Client: The site I want to bind has a tryptophan near the start of a helix. The target is a GCN5-like N-acetyltransferase from Lactobacillales.

Target sequence: MQLKVNATNWQRSAAFAVRMQVFVRERGLALQDEFDDQDNDGTIYAVIYHNDEPVATGRFKQLDATTMRPGRIATLASQRGNGLGAKIIIALEQVGRQHGCTQSVIHSELTAQGFYAKLGYQPSGEPFSEDGVPCILLTKQLTPVID

Starting minibinder: MSEKIIEAFEEQVDKMFEALEELFKELKKLKKDDDDDDDKKKKKKIKELEKLIEEVIFAMLKFQLRFFRFMRKVNNQ

Predicted complex (target, then binder):
Amino acid sequence: MQLKVNATNWQRSAAFAVRMQVFVRERGLALQDEFDDQDNDGTIYAVIYHNDEPVATGRFKQLDATTMRPGRIATLASQRGNGLGAKIIIALEQVGRQHGCTQSVIHSELTAQGFYAKLGYQPSGEPFSEDGVPCILLTKQLTPVID
Amino acid sequence: MSEKIIEAFEEQVDKMFEALEELFKELKKLKKDDDDDDDKKKKKKIKELEKLIEEVIFAMLKFQLRFFRFMRKVNNQ
Repeated sequence: MQLKVNATNWQRSAAFAVRMQVFVRERGLALQDEFDDQDNDGTIYAVIYHNDEPVATGRFKQLDATTMRPGRIATLASQRGNGLGAKIIIALEQVGRQHGCTQSVIHSELTAQGFYAKLGYQPSGEPFSEDGVPCILLTKQLTPVID
Repeated sequence: MSEKIIEAFEEQVDKMFEALEELFKELKKLKKDDDDDDDKKKKKKIKELEKLIEEVIFAMLKFQLRFFRFMRKVNNQ
């Protein structure tokens, strides 16, 4: 398997295919809610390829000079349980460090909290409902020793 | 192998994204319209447009996979 992180249209095409399969086909999300205006020419995606086929992805976003917010984390059903989501998040965190980020914030479904906790994310605030789905804000400090 | 071939394929991917963006704009217009006339026709148009968007996304992936396999064969064997 090969992990790539870039903003090319080849990468964006691969990310869109995984997200279409996972979020739209499997989960039934509306197309216009899944693909939004943060999917543009400068957007960085992490994608894992297996035999040239994309099987997992995540989207990078920088909220401000020091805060990143990864999102749209998806793994094809056939590849789940192999730690690919963790590899995606770790790769996006490295992008954030390279961009000067010291904090990562994730808007997580409550059911995914345990996955992010293993990656060092901690809850920030109370659970809330978004579009009928229980969610929680998670945060992680990305300080590689900024003294 | 040549930079011209790679550039031509990149231009095609860029144009496919332009088309895809227009399809998303059309879908957004159809879902915002609160016109009660012909609600059945509106739902049918939305479903057909959603199917076309899905087909375009997977067609772009197929295009990408074939091009990269070709480039691998040319460069390696």

Consultant: That is the target's Trp10, and the binder lays two helices against the site. All structures and outcomes here are computed, with each effect drawn from comparing predicted interfaces rather than from measurement.

Client: What happens with Leu61 to Val and Phe68 to Gly, in the binder's second helix?

Consultant: Predicted affinity decreases sharply. Val61 still meets the target's Ala17 and Pro54, but Gly68 has no ring to rest against its Trp10, which binder Phe9 also leaves. Thinner nonpolar packing may be responsible.

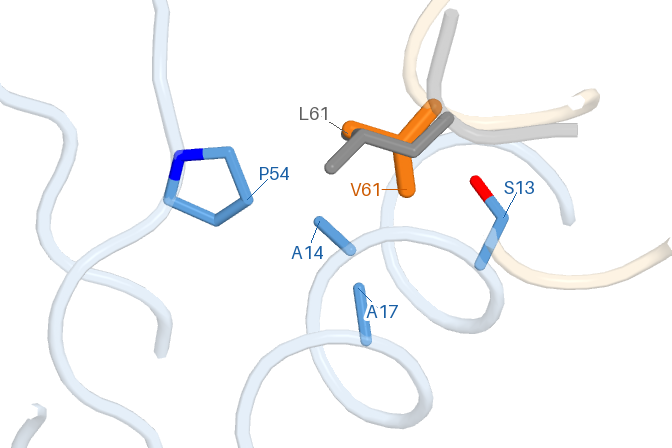
Leu61 to Val near target Ala17 and Pro54, with the old side chain gray, the new one orange and target residues blue. These views use one predicted model apiece and draw its polar contacts as dashes; the description keeps to bonds found in a majority of the models.

Client: Glu50 to Gln and Phe63 to Leu, in the same helix?

Consultant: This variant is predicted to bind more tightly and becomes the working design. Both positions keep their target partners, Leu31 and Trp10 respectively, while binder Phe68 shifts from Trp10 to the target's Tyr49 and Asp52. Neutral glutamine may suit a leucine neighbor better, though the two effects cannot be separated.

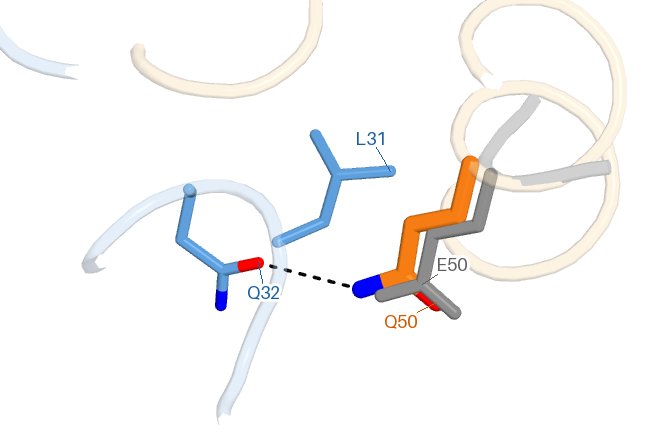
Glu50 to Gln beside target Leu31 and Gln32.

Client: Phe17 to Trp, Glu21 to Asp and Leu27 to Glu in the first helix, with Ile57 to Arg in the second?

Consultant: It comes out far behind in the prediction, with no reliable placement. Binder Phe17 lay along the target's Asn9, Arg12, Ser13 and Phe16, and Ile57 against its Phe16, Ala17, Met20 and Phe35. A charge probably suits that greasy patch poorly.

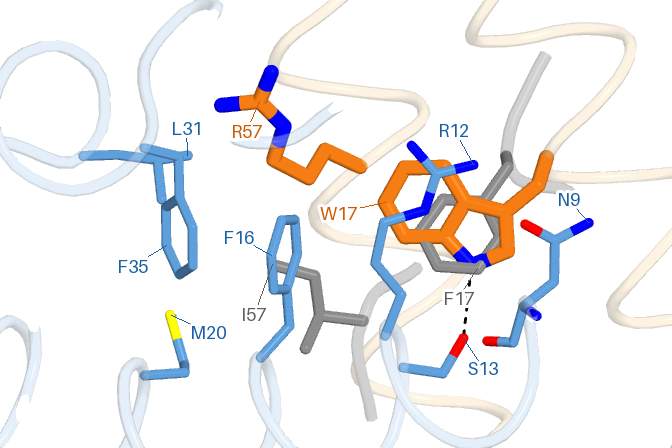
Phe17 to Trp and Ile57 to Arg, with target Arg12, Phe16, Met20 and Phe35.

Client: Phe24 to Ala in the first helix, and Gln64 to Leu?

Consultant: Predicted binding is much weaker, and the arrangement is uncertain. Alanine removes the ring that met target Phe35, and leucine cannot make glutamine's hydrogen bond to the backbone of target Trp10.

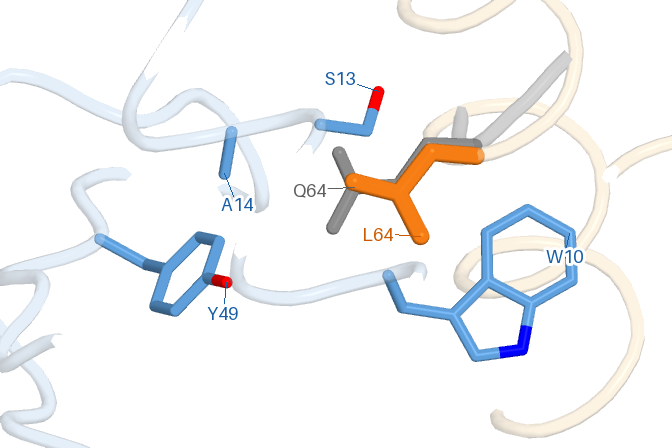
Gln64 to Leu, overlaid on the earlier design's pose, near target Trp10 and Ser13.

Client: Leu63 to Tyr and Phe67 to Trp, in the second helix?

Consultant: The variant falls far behind in the prediction. Both larger rings still touch target Trp10, so the contacts leave the drop unexplained.

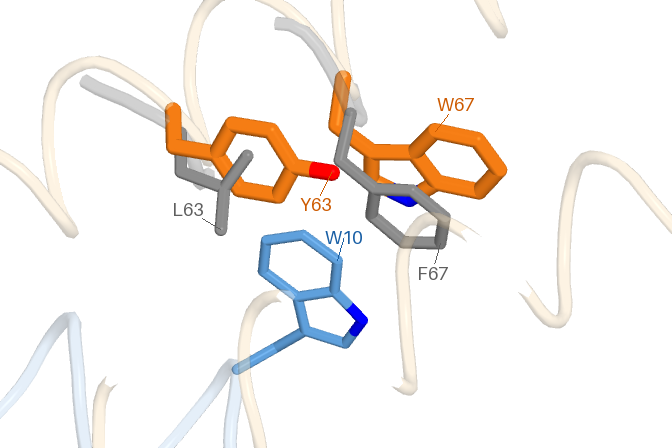
Leu63 to Tyr and Phe67 to Trp around target Trp10.

Client: Glu10 to Gln in the first helix, plus Ile57 to Arg, Met60 to Val and Phe68 to Ser?

Consultant: Predicted affinity drops steeply, and no dependable complex emerges. Binder Glu10 had touched target Trp10, Met60 grazed target Ser13, and Phe68 met target Tyr49 and Asp52. Arginine in the nonpolar patch is again a suspect.

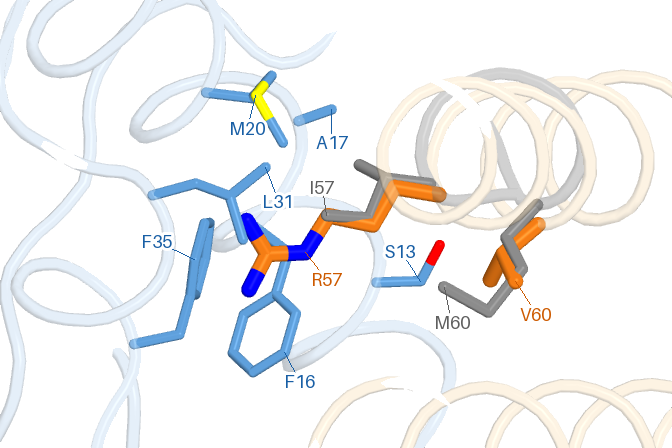
Ile57 to Arg and Met60 to Val, overlaid on the earlier design's pose, near target Ser13, Phe16 and Met20.

Client: Phe24 to Trp, Lys31 to Phe, Glu54 to Asp and Leu61 to Pro?

Consultant: It is expected to bind far more weakly. Contacts persist, including the salt bridge from binder position 54 to target Arg25, and Trp24 reaches target Leu31 as well as Phe35. Proline may strain the second helix, which contacts would not reveal.

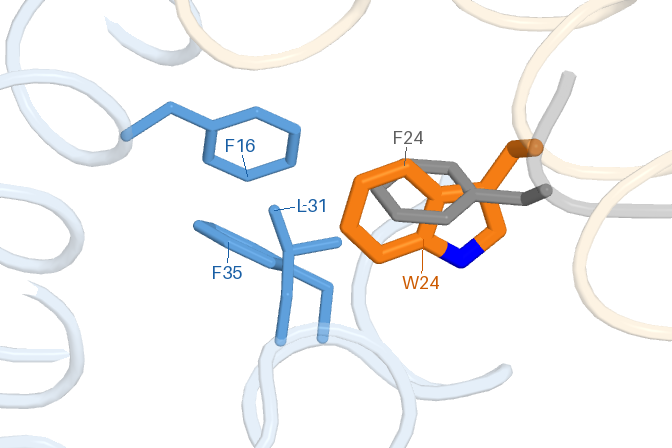
Phe24 to Trp among target Phe16, Leu31 and Phe35.

Client: Glu10 to Gln with Ile57 to Phe?

Consultant: Predicted affinity decreases greatly, and the binder finds no convincing position. Phenylalanine is nonpolar but perhaps too bulky for isoleucine's place against target Phe16 and Met20. The change beside target Trp10 could also contribute.

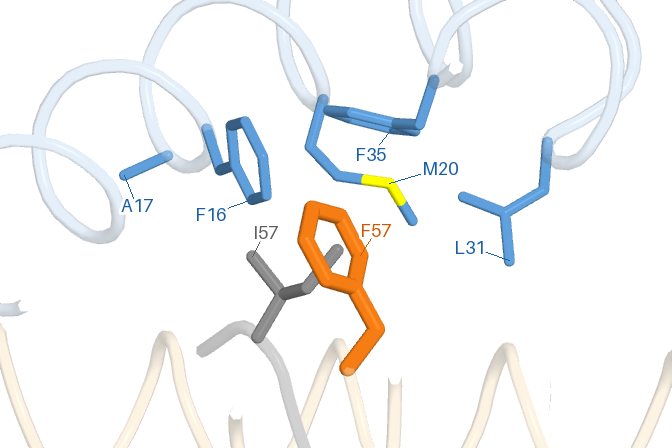
Ile57 to Phe near target Phe16, Met20 and Phe35.

Client: Phe17 to Val, Glu54 to Lys, Phe58 to Leu and Leu65 to Met?

Consultant: This is predicted to bind much more weakly. Val17 reaches only target Asn9, and Leu58 loses the target's Ala17 and Met20, though Met65 keeps its partners. Lys54 gives up the salt bridge and may repel target Arg25.

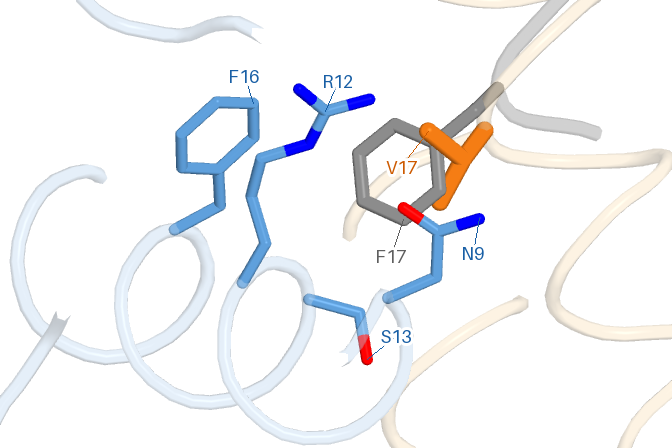
Phe17 to Val beside target Asn9, Arg12, Ser13 and Phe16.

Client: Phe9 to His in the first helix, with Leu61 to Asp, Gln64 to Asn and Arg72 to Lys in the second?

Consultant: It comes out behind in the prediction. Lys72 keeps the salt bridge to target Asp52, and Asn64 trades the backbone bond for one to target Ser13. His9 stays on target Trp10, but binder Glu10, Val13 and Leu63 leave it. Asp61 puts a charge against the target's nonpolar Ala17 and Pro54, a likely cost.

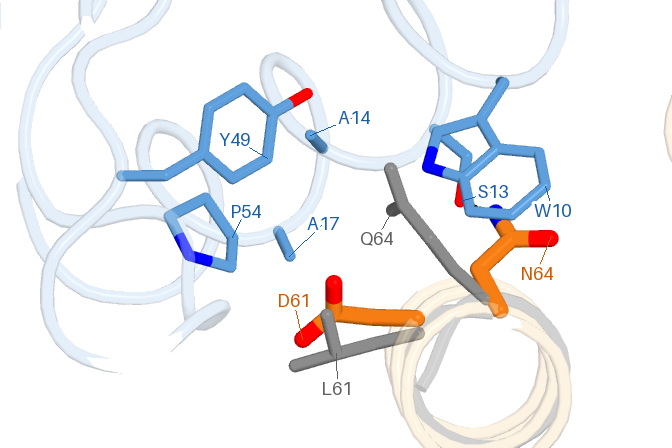
Gln64 to Asn and Leu61 to Asp near target Trp10, Ser13, Ala17 and Pro54.

Client: Phe9 to Ile and Lys31 to Pro, both in the first helix?

Consultant: Modelled binding weakens greatly. Ile9 still touches target Trp10, but Pro31 loses target Gln32, and binder Ile57 slips off target Met20. Proline may distort the helix, or the missing ring may matter.

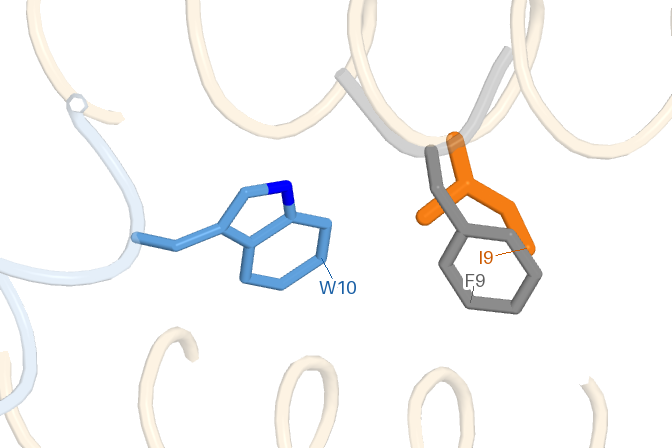
Phe9 to Ile against target Trp10.

Client: Asp14 to Lys in the first helix, with Gln64 to Asn?

Consultant: Predicted affinity increases, so both mutations join the working design. Lys14 only brushes target Asn9, where aspartate made a hydrogen bond. The shorter Asn64 bonds to both the Trp10 backbone and Ser13 of the target. That may explain the gain, although asparagine also appeared in a weaker variant.

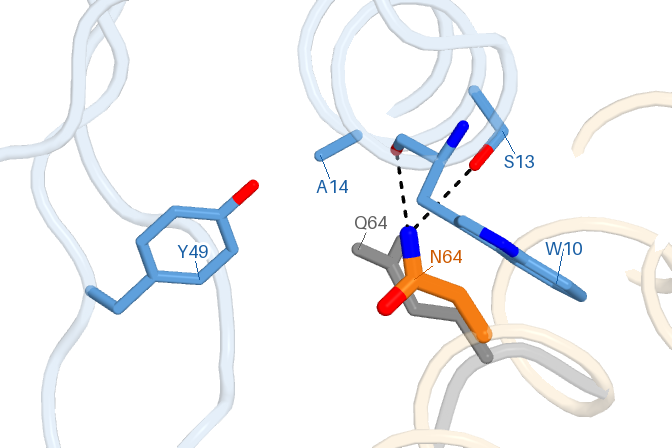
Gln64 to Asn beside target Trp10 and Ser13.

Client: Phe9 to Trp and Ile57 to Asn?

Consultant: The prediction puts it far behind, without a trustworthy binding mode. Asparagine brings a polar group to isoleucine's nonpolar patch, and a larger ring might crowd target Trp10.

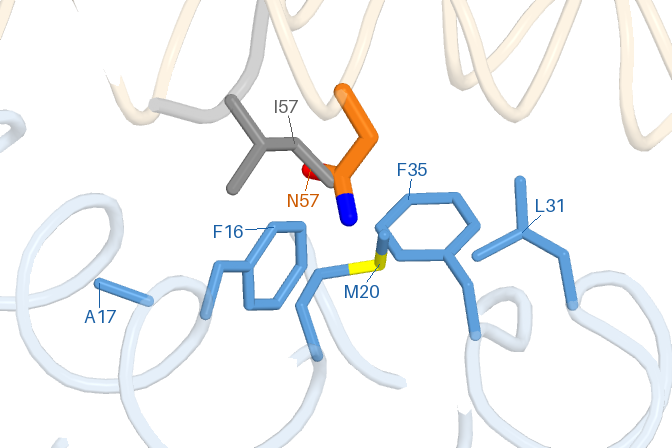
Ile57 to Asn near target Phe16, Met20 and Phe35.

Client: Ser2 to Asn, Phe24 to Leu, Lys31 to Val and Phe68 to Thr?

Consultant: This variant comes out ahead in the prediction and is the new working design. Asn2 stays clear of the target. Leu24 keeps target Phe35 but releases Leu31, Val31 keeps target Gln32, and Thr68 keeps target Asp52 but releases Tyr49. Binder Lys28 now meets the target's Gln32 and hydrogen-bonds to its Phe35 backbone. Smaller side chains may let this loop settle closer.

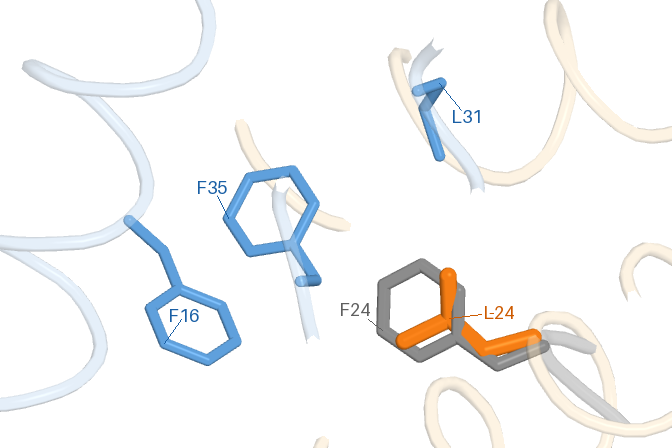
Phe24 to Leu among target Phe16, Leu31 and Phe35.

Client: Leu61 to Val with Leu65 to Phe?

Consultant: It is predicted to bind more weakly. Val61 loses target Pro54, Phe65 loses target Glu53, and binder Ile57 leaves target Met20. The leucines seem to fit this stretch better.

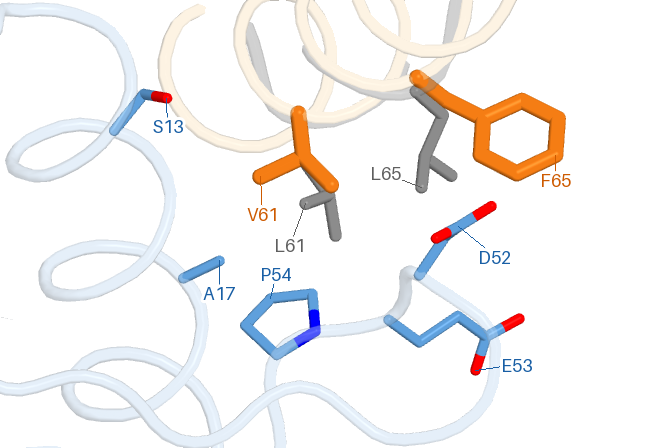
Leu61 to Val and Leu65 to Phe near target Ala17, Asp52, Glu53 and Pro54.

Client: Phe67 to His and Arg72 to Tyr?

Consultant: Predicted affinity is about the same, and the working design stands. His67 still meets target Trp10, while Tyr72 gives up the salt bridge to target Asp52, suggesting that bridge is dispensable.

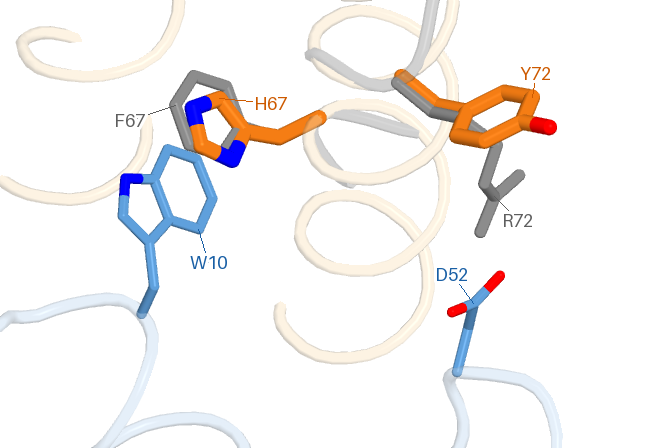
Phe67 to His and Arg72 to Tyr, with target Trp10 and Asp52.

Client: Phe17 to Tyr and Leu24 to Gly?

Consultant: Predicted affinity decreases. Tyr17 adds hydrogen bonds to the target backbone at Asn9 and Ser13, but Gly24 loses target Phe35 and binder Lys28 loses its hold on that loop. Those losses may outweigh the new bonds.

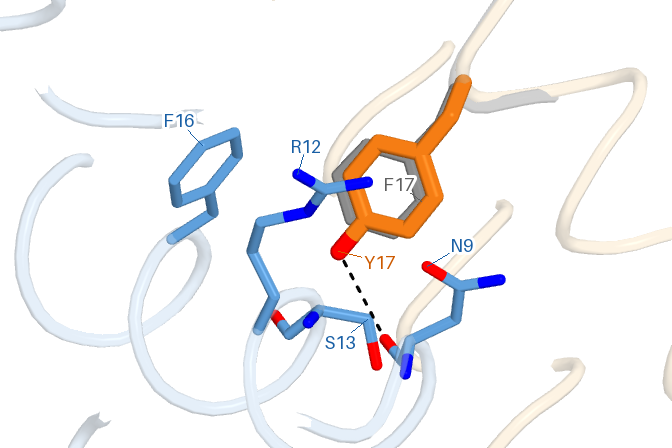
Phe17 to Tyr beside target Asn9, Arg12, Ser13 and Phe16.

Client: Which design is best overall?

Consultant: The working design, carrying Asn2, Lys14, Leu24, Val31, Gln50, Leu63, Asn64 and Thr68. It is predicted to bind far more tightly than the start, with a confidently modelled interface.

Final sequence: MNEKIIEAFEEQVKKMFEALEELLKELKKLVKDDDDDDDKKKKKKIKELQKLIEEVIFAMLKLNLRFTRFMRKVNNQ

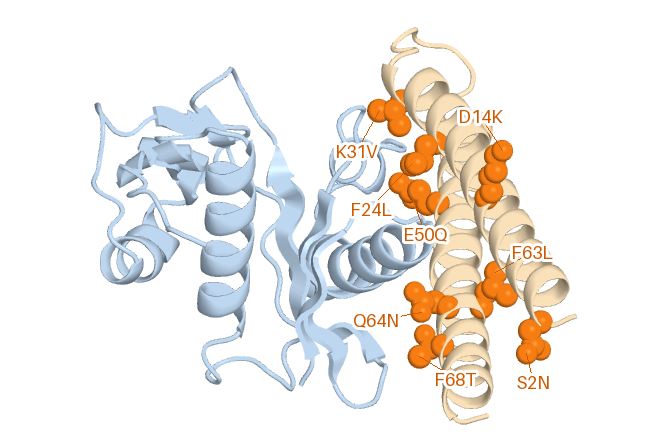
The final complex, with the target pale blue, the binder pale orange and side chains that differ from the start as orange spheres.

Client: So what does this target want from a binder?

Consultant: The predictions favor a nonpolar center, with binder Phe17, Ile57, Phe58 and Leu61 covering the target's Phe16, Ala17, Met20 and Pro54. Around target Trp10, they favor binder Phe9 and Leu63, a modest ring at 67 and a hydrogen-bonding amide at 64. At the other end, binder Leu24 and Lys28 hold target Phe35, and Glu54 pairs with target Arg25.

Since mutations always came in groups, the cautions are inferences. The predictions argue against charged, polar or bulkier replacements for binder Ile57, shortening Leu61, tiny side chains at 24, prolines in the helices and larger rings around target Trp10.